# Side-chain replacements in a minibinder against the methylaspartate mutase sigma subunit

The target was the methylaspartate mutase sigma subunit from Actinomycetes.

Target sequence: MTGTTGSGRGVLVLGVTASDAHSVANQLIAHRLRAEGYTVHNLGACTSIEEFARAVREHPETLAVVVGSLNGHAYDDLRPLPAARAAGELACPVVLGGNLSVGSHKDGGTEDRLRALGVDHVLTGLGDLVPLLHELERRAAAARAPRAG

Starting binder sequence: HSSFRRLFADSEDFEEAFDLFLEIAEILDEQLDENIEQVERKLRRRGRNPENVAAIILDEYYHVLRGFRDELEEKYGIDEEDFEAAEEEFRRLQ

Modelled complex:
Amino acid sequence: MTGTTGSGRGVLVLGVTASDAHSVANQLIAHRLRAEGYTVHNLGACTSIEEFARAVREHPETLAVVVGSLNGHAYDDLRPLPAARAAGELACPVVLGGNLSVGSHKDGGTEDRLRALGVDHVLTGLGDLVPLLHELERRAAAARAPRAG
Amino acid sequence: HSSFRRLFADSEDFEEAFDLFLEIAEILDEQLDENIEQVERKLRRRGRNPENVAAIILDEYYHVLRGFRDELEEKYGIDEEDFEAAEEEFRRLQ
């Protein structure tokens, strides 16, 4: 039996990559997601893949892990992701957003490398996050249907 | 430029959007020192140098607020003087 059930839409784990101390956007994103009805376990800045995995283990109902990176080192910080996924330690979707303050820039080649590490979704802006989470909710609900009984 | 664009989408006019901006700025300001301390503590526990944490978080704080201000000025067609006047009026009414 697993941990605390939040009210509303589901459970998210949120944080900023291991080398990145940026935390203001992280706090605003947590605020927005909670306003949308999600239960948010915000791990904050400088969060390693091991820490994300531990949080998911403690909250196995987690819908997605939402990861921010603003300092340009997302690829290096996410290098442990393939091993964690192969070990079954991060089975839920991993969503990466970068430059989550004013303005957002991503190189196309960088996105391909991040997806190769195991990032399921790379966001181009915060406006895409909530619609994506709604879609992930629908996919999770569909995977449980039909209900016995 | 638009990470938090939808924050002001439902505001009816500048005054309402400006009140929301100031509420957010106050929340961020109230948490700023604790936020810095928490990240510094986390790095120290890992044997990492926390020297630049405050500078990074403070720079981010001002960058984010500038972005919100720019969005409001653009959406409502106001300039820096109008924005500063609104800030001054809000403080007077407190």

Every structure and outcome described here was computed, and none was measured.

## The target helix bearing Val24 and Leu28

The first mutant had valine in place of binder Phe4, glutamate in place of Leu28 and asparagine in place of Ile56, and was predicted to grip the target far less tightly. Phe4, in the binder's first helix, had rested on target Ala25, Leu28, Ile29 and Leu126. Binder Leu28, in the second helix, had met target Val24 and Leu28, while Ile56, in the third, had covered target Ala21 and His22. None of the new side chains held a steady contact, and the binder shifted. Smaller or polar residues probably left these largely nonpolar surfaces poorly covered. The starting design remained the parent sequence.

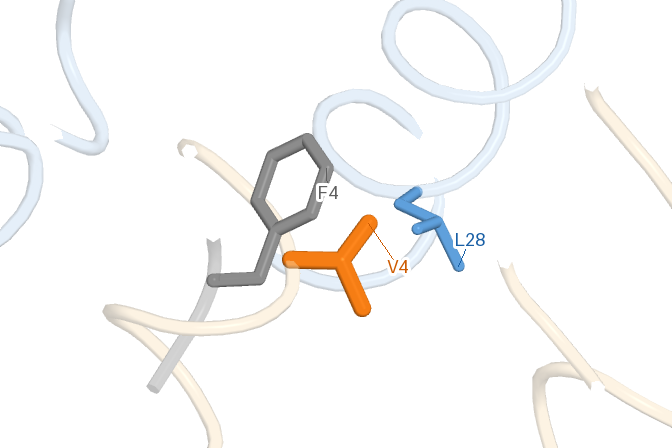
Valine in place of binder Phe4 near target Leu28, with the old binder overlaid on the new pose (old side chain gray, new one orange, target residues blue). Each close-up shows one of several predicted models, with close polar atoms joined by dashes; a bond that most other predictions lack is treated as absent in the text.

Placing isoleucine in place of binder Val64, glutamate in place of Gly67 and methionine in place of Phe68 was a predicted gain for binding. All lay in the third helix. Valine had reached only target Val24, whereas the longer isoleucine also met Ala25, a plausible source of the gain. Glu67 made no steady contact, and Met68 gave up the phenylalanine's packing against target Leu28. Elsewhere, binder Arg6 formed a salt bridge with target Asp128. This mutant became the parent sequence.

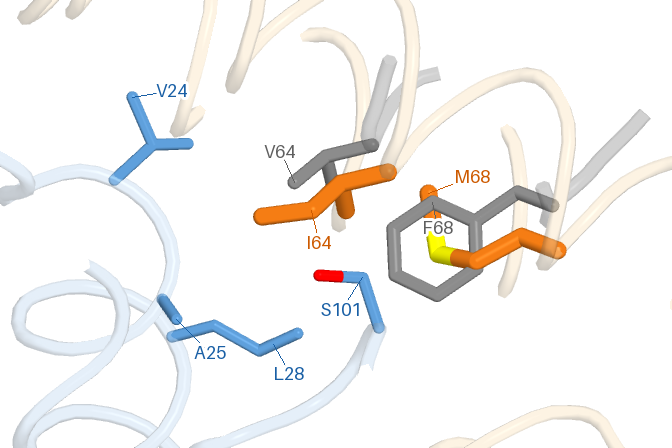
Isoleucine in place of binder Val64 and methionine in place of Phe68, with target Val24, Ala25, Leu28 and Ser101.

## The target loops around Cys46 and His22

Modeling suggested that, with glutamate in place of binder Arg6, lysine in place of Ile27 and methionine in place of Lys42, the binder lost affinity. Lys42, in the second helix, had hydrogen-bonded to target Thr47 and the backbone of Leu43, Ala45 and Cys46. Methionine, lacking an amino group, kept only the packing on Cys46. Lys27 grazed target His31, which isoleucine had packed against, and Glu6 exchanged the salt bridge to target Asp128 for one to Arg32. The lost hydrogen bonds were a likely cause, and the parent sequence was kept.

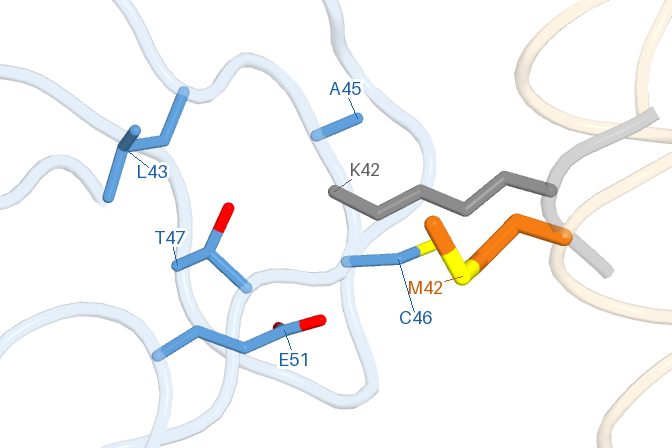
Methionine in place of binder Lys42, with target Leu43, Ala45, Cys46, Thr47 and Glu51.

A mutant with leucine in place of both binder Phe4 and Arg6, and proline in place of Glu60, scored far below the parent sequence in predicted binding and was dropped. Glu60, in the third helix, had lain against target His22 and Val24 and hydrogen-bonded to the backbone of Ser23, Val24 and Ala25. Such a run of backbone NH groups at the start of a helix suits a carboxylate. Proline could not accept those bonds and may also have distorted the binder's helix. Both leucines touched the target only lightly, and binder Ile56 lost its packing.

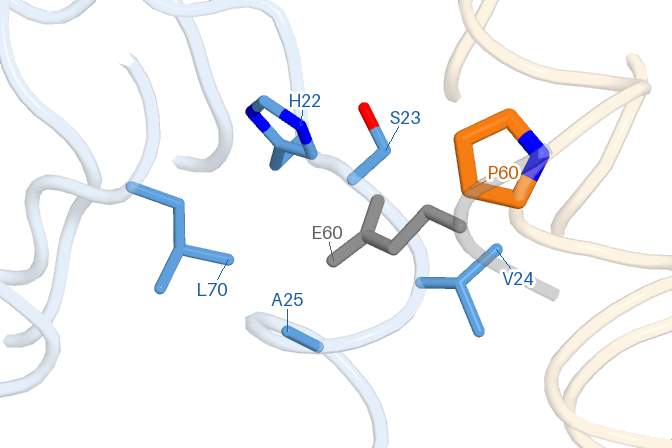
Proline in place of binder Glu60, with target His22, Ser23, Val24, Ala25 and Leu70.

## The binder's N-terminal loop and second helix

Checked in silico, leucine in place of binder Ser3, threonine in place of Leu28 and phenylalanine in place of Val39 looked like a large downgrade. Thr28 only brushed target Val24 and no longer reached target Leu28, so nonpolar coverage there was again reduced. Leu3 lost a backbone hydrogen bond to target Leu126. Phe39 extended the valine's contact with target Ala21 to Ala45 and Cys46, but the added contact did not rescue the mutant. The parent sequence was retained.

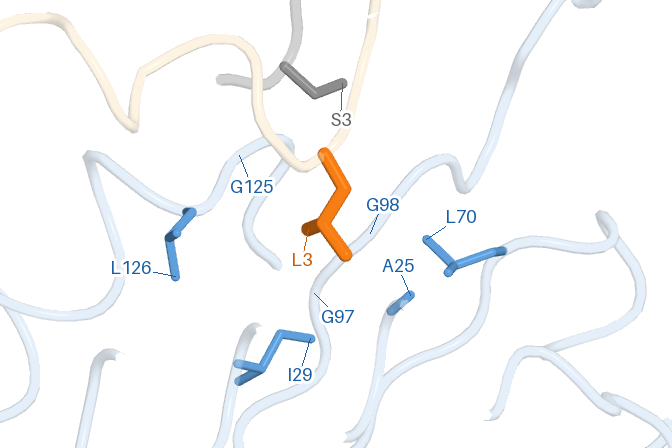
Leucine in place of binder Ser3, with target residues including Ala25, Ile29 and Leu126.

With leucine in place of binder Ser3, aspartate in place of Asn35 and leucine in place of Ile78, the binder was expected to grip about as tightly as before. This time Leu3 packed against target Ala25 and Leu126, suggesting that the preceding loss owed more to position 28 or 39. Asp35 kept the asparagine's hydrogen bond to target Gln27 but only packed on Ser23, and loop position 78 remained out of contact. The salt bridge from binder Arg6 disappeared without a net penalty. The mutant was not adopted.

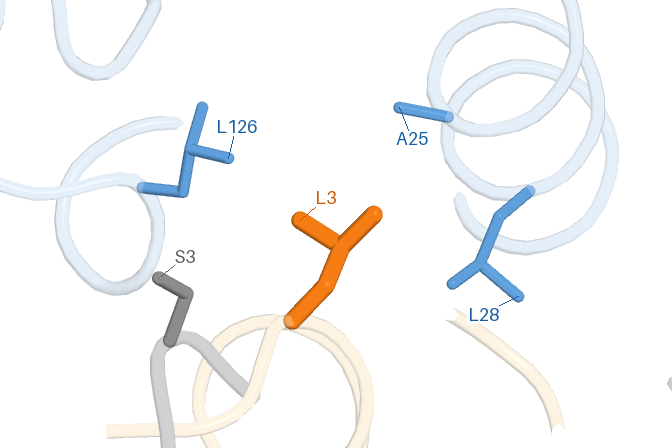
Leucine in place of binder Ser3 near target Ala25, Leu28 and Leu126, with the old binder overlaid on the new pose.

## The face around target Ser23 and Gln27

Isoleucine in place of binder Arg46, aspartate in place of Glu60 and tyrosine in place of Glu67 amounted to a large predicted loss for binding. Ile46 forfeited the arginine's salt bridge to target Glu51 and its hydrogen bond to the Cys46 backbone, while Tyr67 made no steady contact. Asp60 kept the glutamate's contacts, although its shorter reach may have strained the fit: binder Ile24 and Ile27 lost their packing on target Leu28 and His31. The contacts did not single out a cause, and the parent sequence stood.

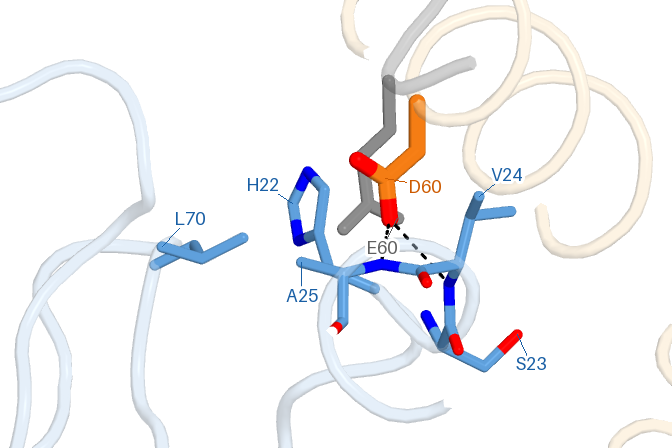
Aspartate in place of binder Glu60, with target His22, Ser23, Val24, Ala25 and Leu70.

Modeling suggested that, given aspartate in place of binder Glu23, asparagine in place of Gln31 and valine in place of Ile57, the binder roughly retained its affinity. Each replacement shortened a side chain by one carbon. Asp23 lost a faint contact with target His31, Asn31 eased away from target Gln27, and Val57 skimmed target Ala21, Ser23 and Val24 as isoleucine had. These light contacts apparently contributed little, and the parent sequence was unchanged.

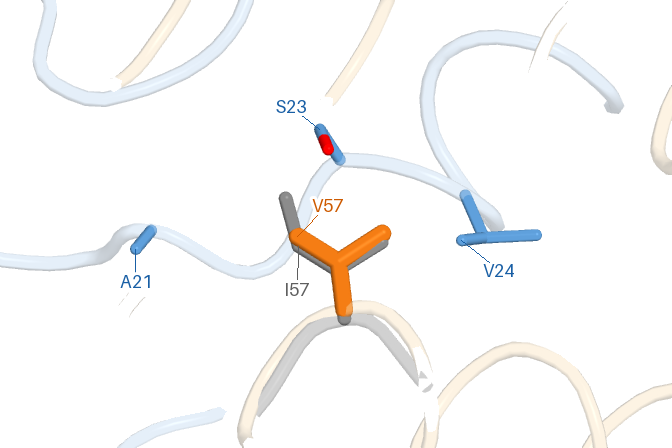
Valine in place of binder Ile57, with target Ala21, Ser23 and Val24.

The mutant carrying phenylalanine in place of binder Leu43, tryptophan in place of Glu60 and valine in place of Ile64 fell far short of the parent sequence in predicted binding and was discarded. It could not be placed reliably on the target, so its contacts were unknown. Leu43 had packed on target Cys46, and Val64 merely restored the starting residue. A bulky tryptophan where a carboxylate had met the target backbone was the likeliest explanation.

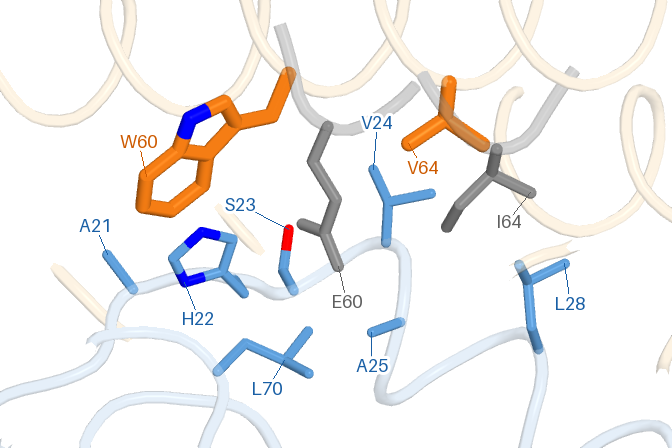
Tryptophan in place of binder Glu60 and valine in place of Ile64, with target residues including His22, Ser23, Val24 and Ala25.

In silico, valine in place of binder Phe4, arginine in place of Gln31 and valine in place of Ile57 made little difference and were not carried forward. Val4 still packed on target Leu28, though no longer on Leu126. Arg31 only grazed target Gln27, and Val57 kept its light contacts. Because valine at position 4 was tolerated here, the first mutant's loss probably arose more from binder position 28 or 56.

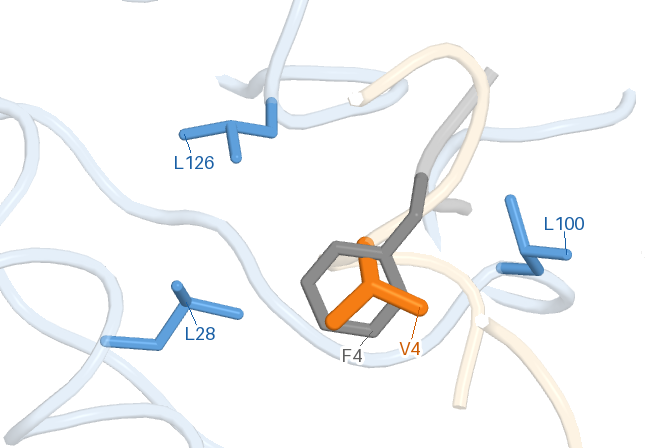
Valine in place of binder Phe4, with target Leu28, Leu100 and Leu126.

The form with valine in place of binder Ile27, methionine in place of Asn35 and glutamine in place of Arg46 was predicted to grip more tightly. Met35 traded hydrogen bonds to target Ser23 and Gln27 for packing across Ser23, Val24 and Gln27, where a flexible nonpolar chain may have covered the surface better. Val27 preserved the contact with target His31. Gln46 lost the arginine's polar contacts, but binder Lys42 took over the salt bridge to target Glu51, so Arg46 appeared dispensable. The replacements were not tested separately, and together they formed the new parent sequence.

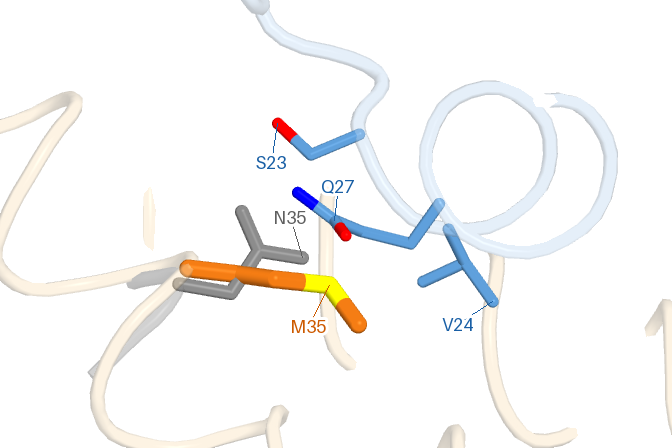
Methionine in place of binder Asn35, with target Ser23, Val24 and Gln27.

## The flanks at target His31, Ala21 and Cys46

Proline in place of binder His1, tyrosine in place of Ile24 and asparagine in place of Gln31 were together computed to be roughly neutral for binding. Tyr24, in the second helix, kept the contact with target Leu28 and added His31, yet the broader contact brought no net benefit. Position 1 stayed out of contact, and position 31 still just touched target Gln27. The parent sequence was kept.

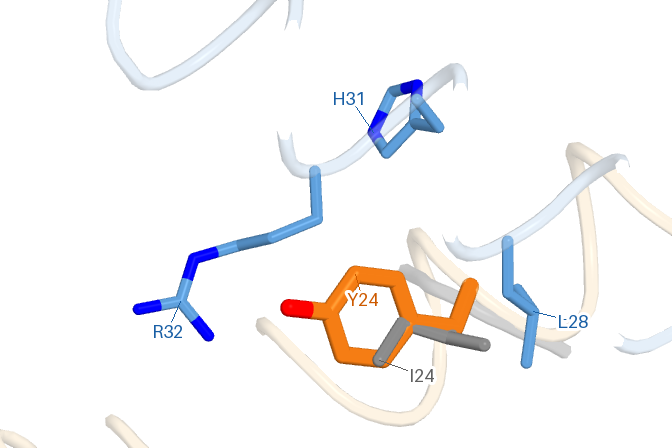
Tyrosine in place of binder Ile24, with target Leu28, His31 and Arg32.

Modeling suggested that, on receiving isoleucine in place of Val39, aspartate in place of Lys42 and leucine in place of Ile56, the binder lost much of its affinity. Asp42 still touched target Cys46 but lost the backbone hydrogen bonds and the salt bridge, as expected of an acid facing carbonyl oxygens and target Glu51. Ile39 stayed on target Ala21. Leu56, despite matching isoleucine in size, lost hold of target Ala21 and His22, either through its different branching or because the whole binder moved. The mutant was set aside.

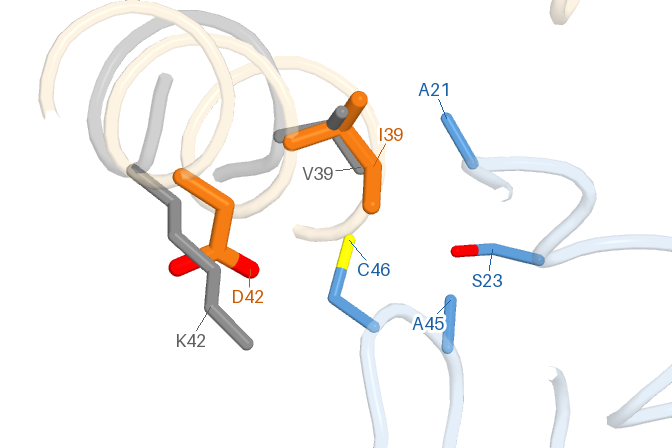
Aspartate in place of binder Lys42 and isoleucine in place of Val39 near target Ala21, Ser23, Ala45 and Cys46, with the old binder overlaid on the new pose.

With lysine in place of binder Ser3, methionine in place of Glu60 and valine in place of Ile64, predicted binding was far weaker than for the parent sequence, which was retained. Methionine resembles glutamate in length but lacks its carboxylate, and it made none of the backbone hydrogen bonds, touching only target Ala21. Val64 no longer reached target Ala25, Lys3 lost the serine's contacts with target Leu100, and the pose changed. Length alone thus seemed insufficient at position 60.

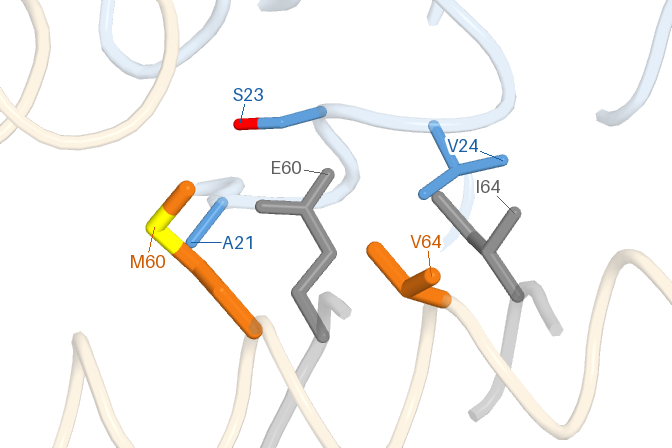
Methionine in place of binder Glu60 and valine in place of Ile64 near target Ala21, Ser23 and Val24, with the old binder overlaid on the new pose.

## The binder's N terminus and the interface rim

Checked in silico, proline in place of binder His1, glycine in place of Ser2 and glutamate in place of Arg5 looked like an even trade. None of these positions steadily contacted the target before or after, which probably explained why even a charge reversal was tolerated. The parent sequence stayed in use.

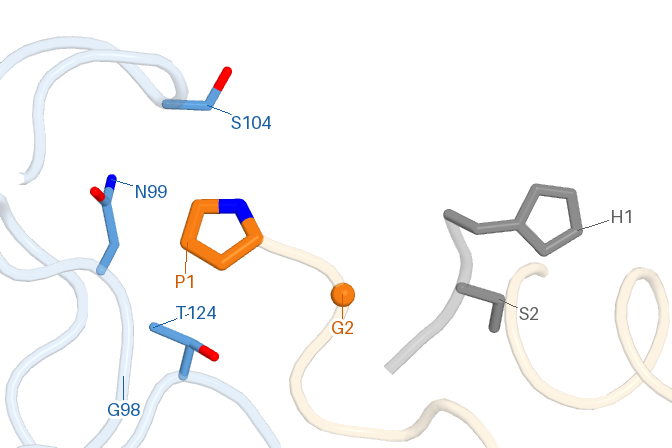
Proline in place of binder His1 and glycine in place of Ser2 near target Gly98, Asn99, Ser104 and Thr124, with the old binder overlaid on the new pose.

The form with proline in place of binder His1, glycine in place of Ser2 and glutamate in place of Arg41 was predicted to grip about as tightly and was not adopted. Although next to binder Lys42, position 41 made no steady target contact with either charge, and neither did the terminal residues. Charge appeared to matter only where the side chain engaged the target.

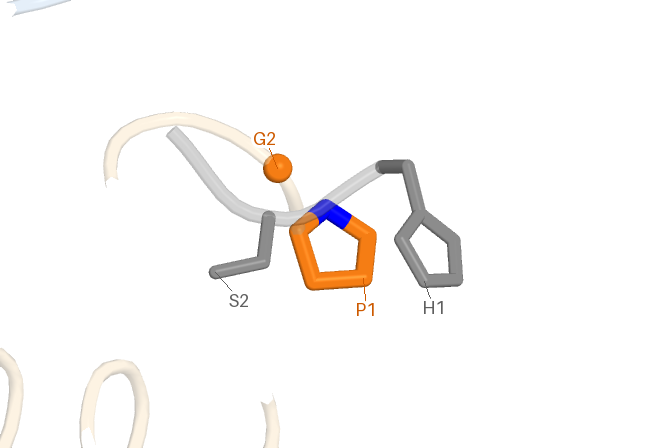
Glycine in place of binder Ser2 and proline in place of His1, with no target residue near enough to be drawn.

Tyrosine in place of binder Arg6, phenylalanine in place of Leu20 and leucine in place of Val53 were a large predicted loss for binding. Tyr6 widened the contact with target Gly127 to include Arg32 and Leu126. Phe20 lost a slight touch on target Arg32, and Leu53 still grazed target Ala21. These local changes did not explain the result well, but the larger side chains may have disturbed other contacts, since binder Lys42 lost its salt bridge and Ile56 came off target Ala21. The parent sequence was kept.

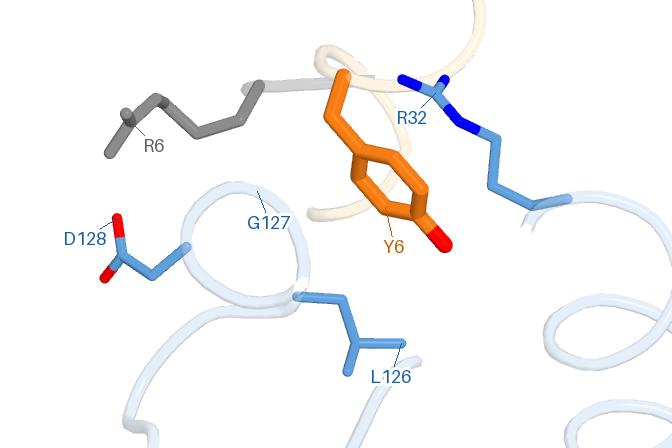
Tyrosine in place of binder Arg6, with target Arg32, Leu126, Gly127 and Asp128.

Modeling suggested that, with threonine in place of binder Lys42, isoleucine in place of Tyr61 and tryptophan in place of Met68, affinity dropped sharply. Thr42 packed on target Ala21 and Cys46 but, being short and uncharged, reproduced none of the lysine's polar contacts. Ile61 stayed on target Val24, and Trp68 made no steady contact. The binder shifted, and its Leu28 lost contact with target Val24. This mutant was also dropped.

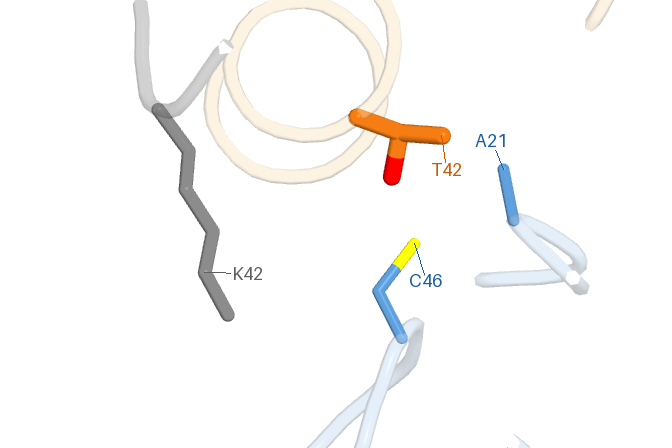
Threonine in place of binder Lys42 near target Ala21 and Cys46, with the old binder overlaid on the new pose.

## What the predictions favored at this interface

The best design carried Ile64, Glu67 and Met68 from one mutant and Val27, Met35 and Gln46 from another. It was predicted to bind better than the starting design, with a confidently modeled interface.

Final binder sequence: HSSFRRLFADSEDFEEAFDLFLEIAEVLDEQLDEMIEQVERKLRRQGRNPENVAAIILDEYYHILREMRDELEEKYGIDEEDFEAAEEEFRRLQ

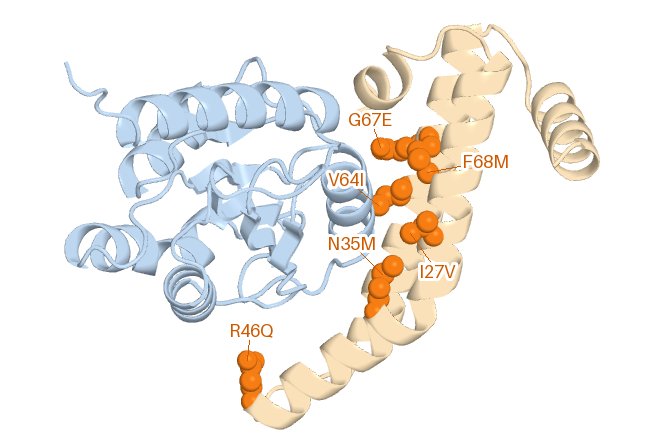
The final complex, with the target pale blue, the binder pale orange and side chains that differ from the start as orange spheres.

The predictions favored polar anchors set around a nonpolar core. Binder Glu60 bonded to the target backbone from Ser23 to Ala25, and binder Lys42 engaged the backbone of target Ala45 and Cys46 together with Glu51. Every mutant that altered either anchor fared worse, even with aspartate at position 60, although other replacements were always present.

For the core, they favored binder Leu28 against target Val24 and Leu28, Ile56 against Ala21 and His22, Ile64 against Val24 and Ala25, and Met35 across Ser23, Val24 and Gln27. Binder positions 1, 2, 5, 31, 41 and 57 tolerated the replacements tried. The models argued against removing or reversing the anchors' charges, placing polar residues at binder position 28 or 56, and adding bulk merely to touch more of the target.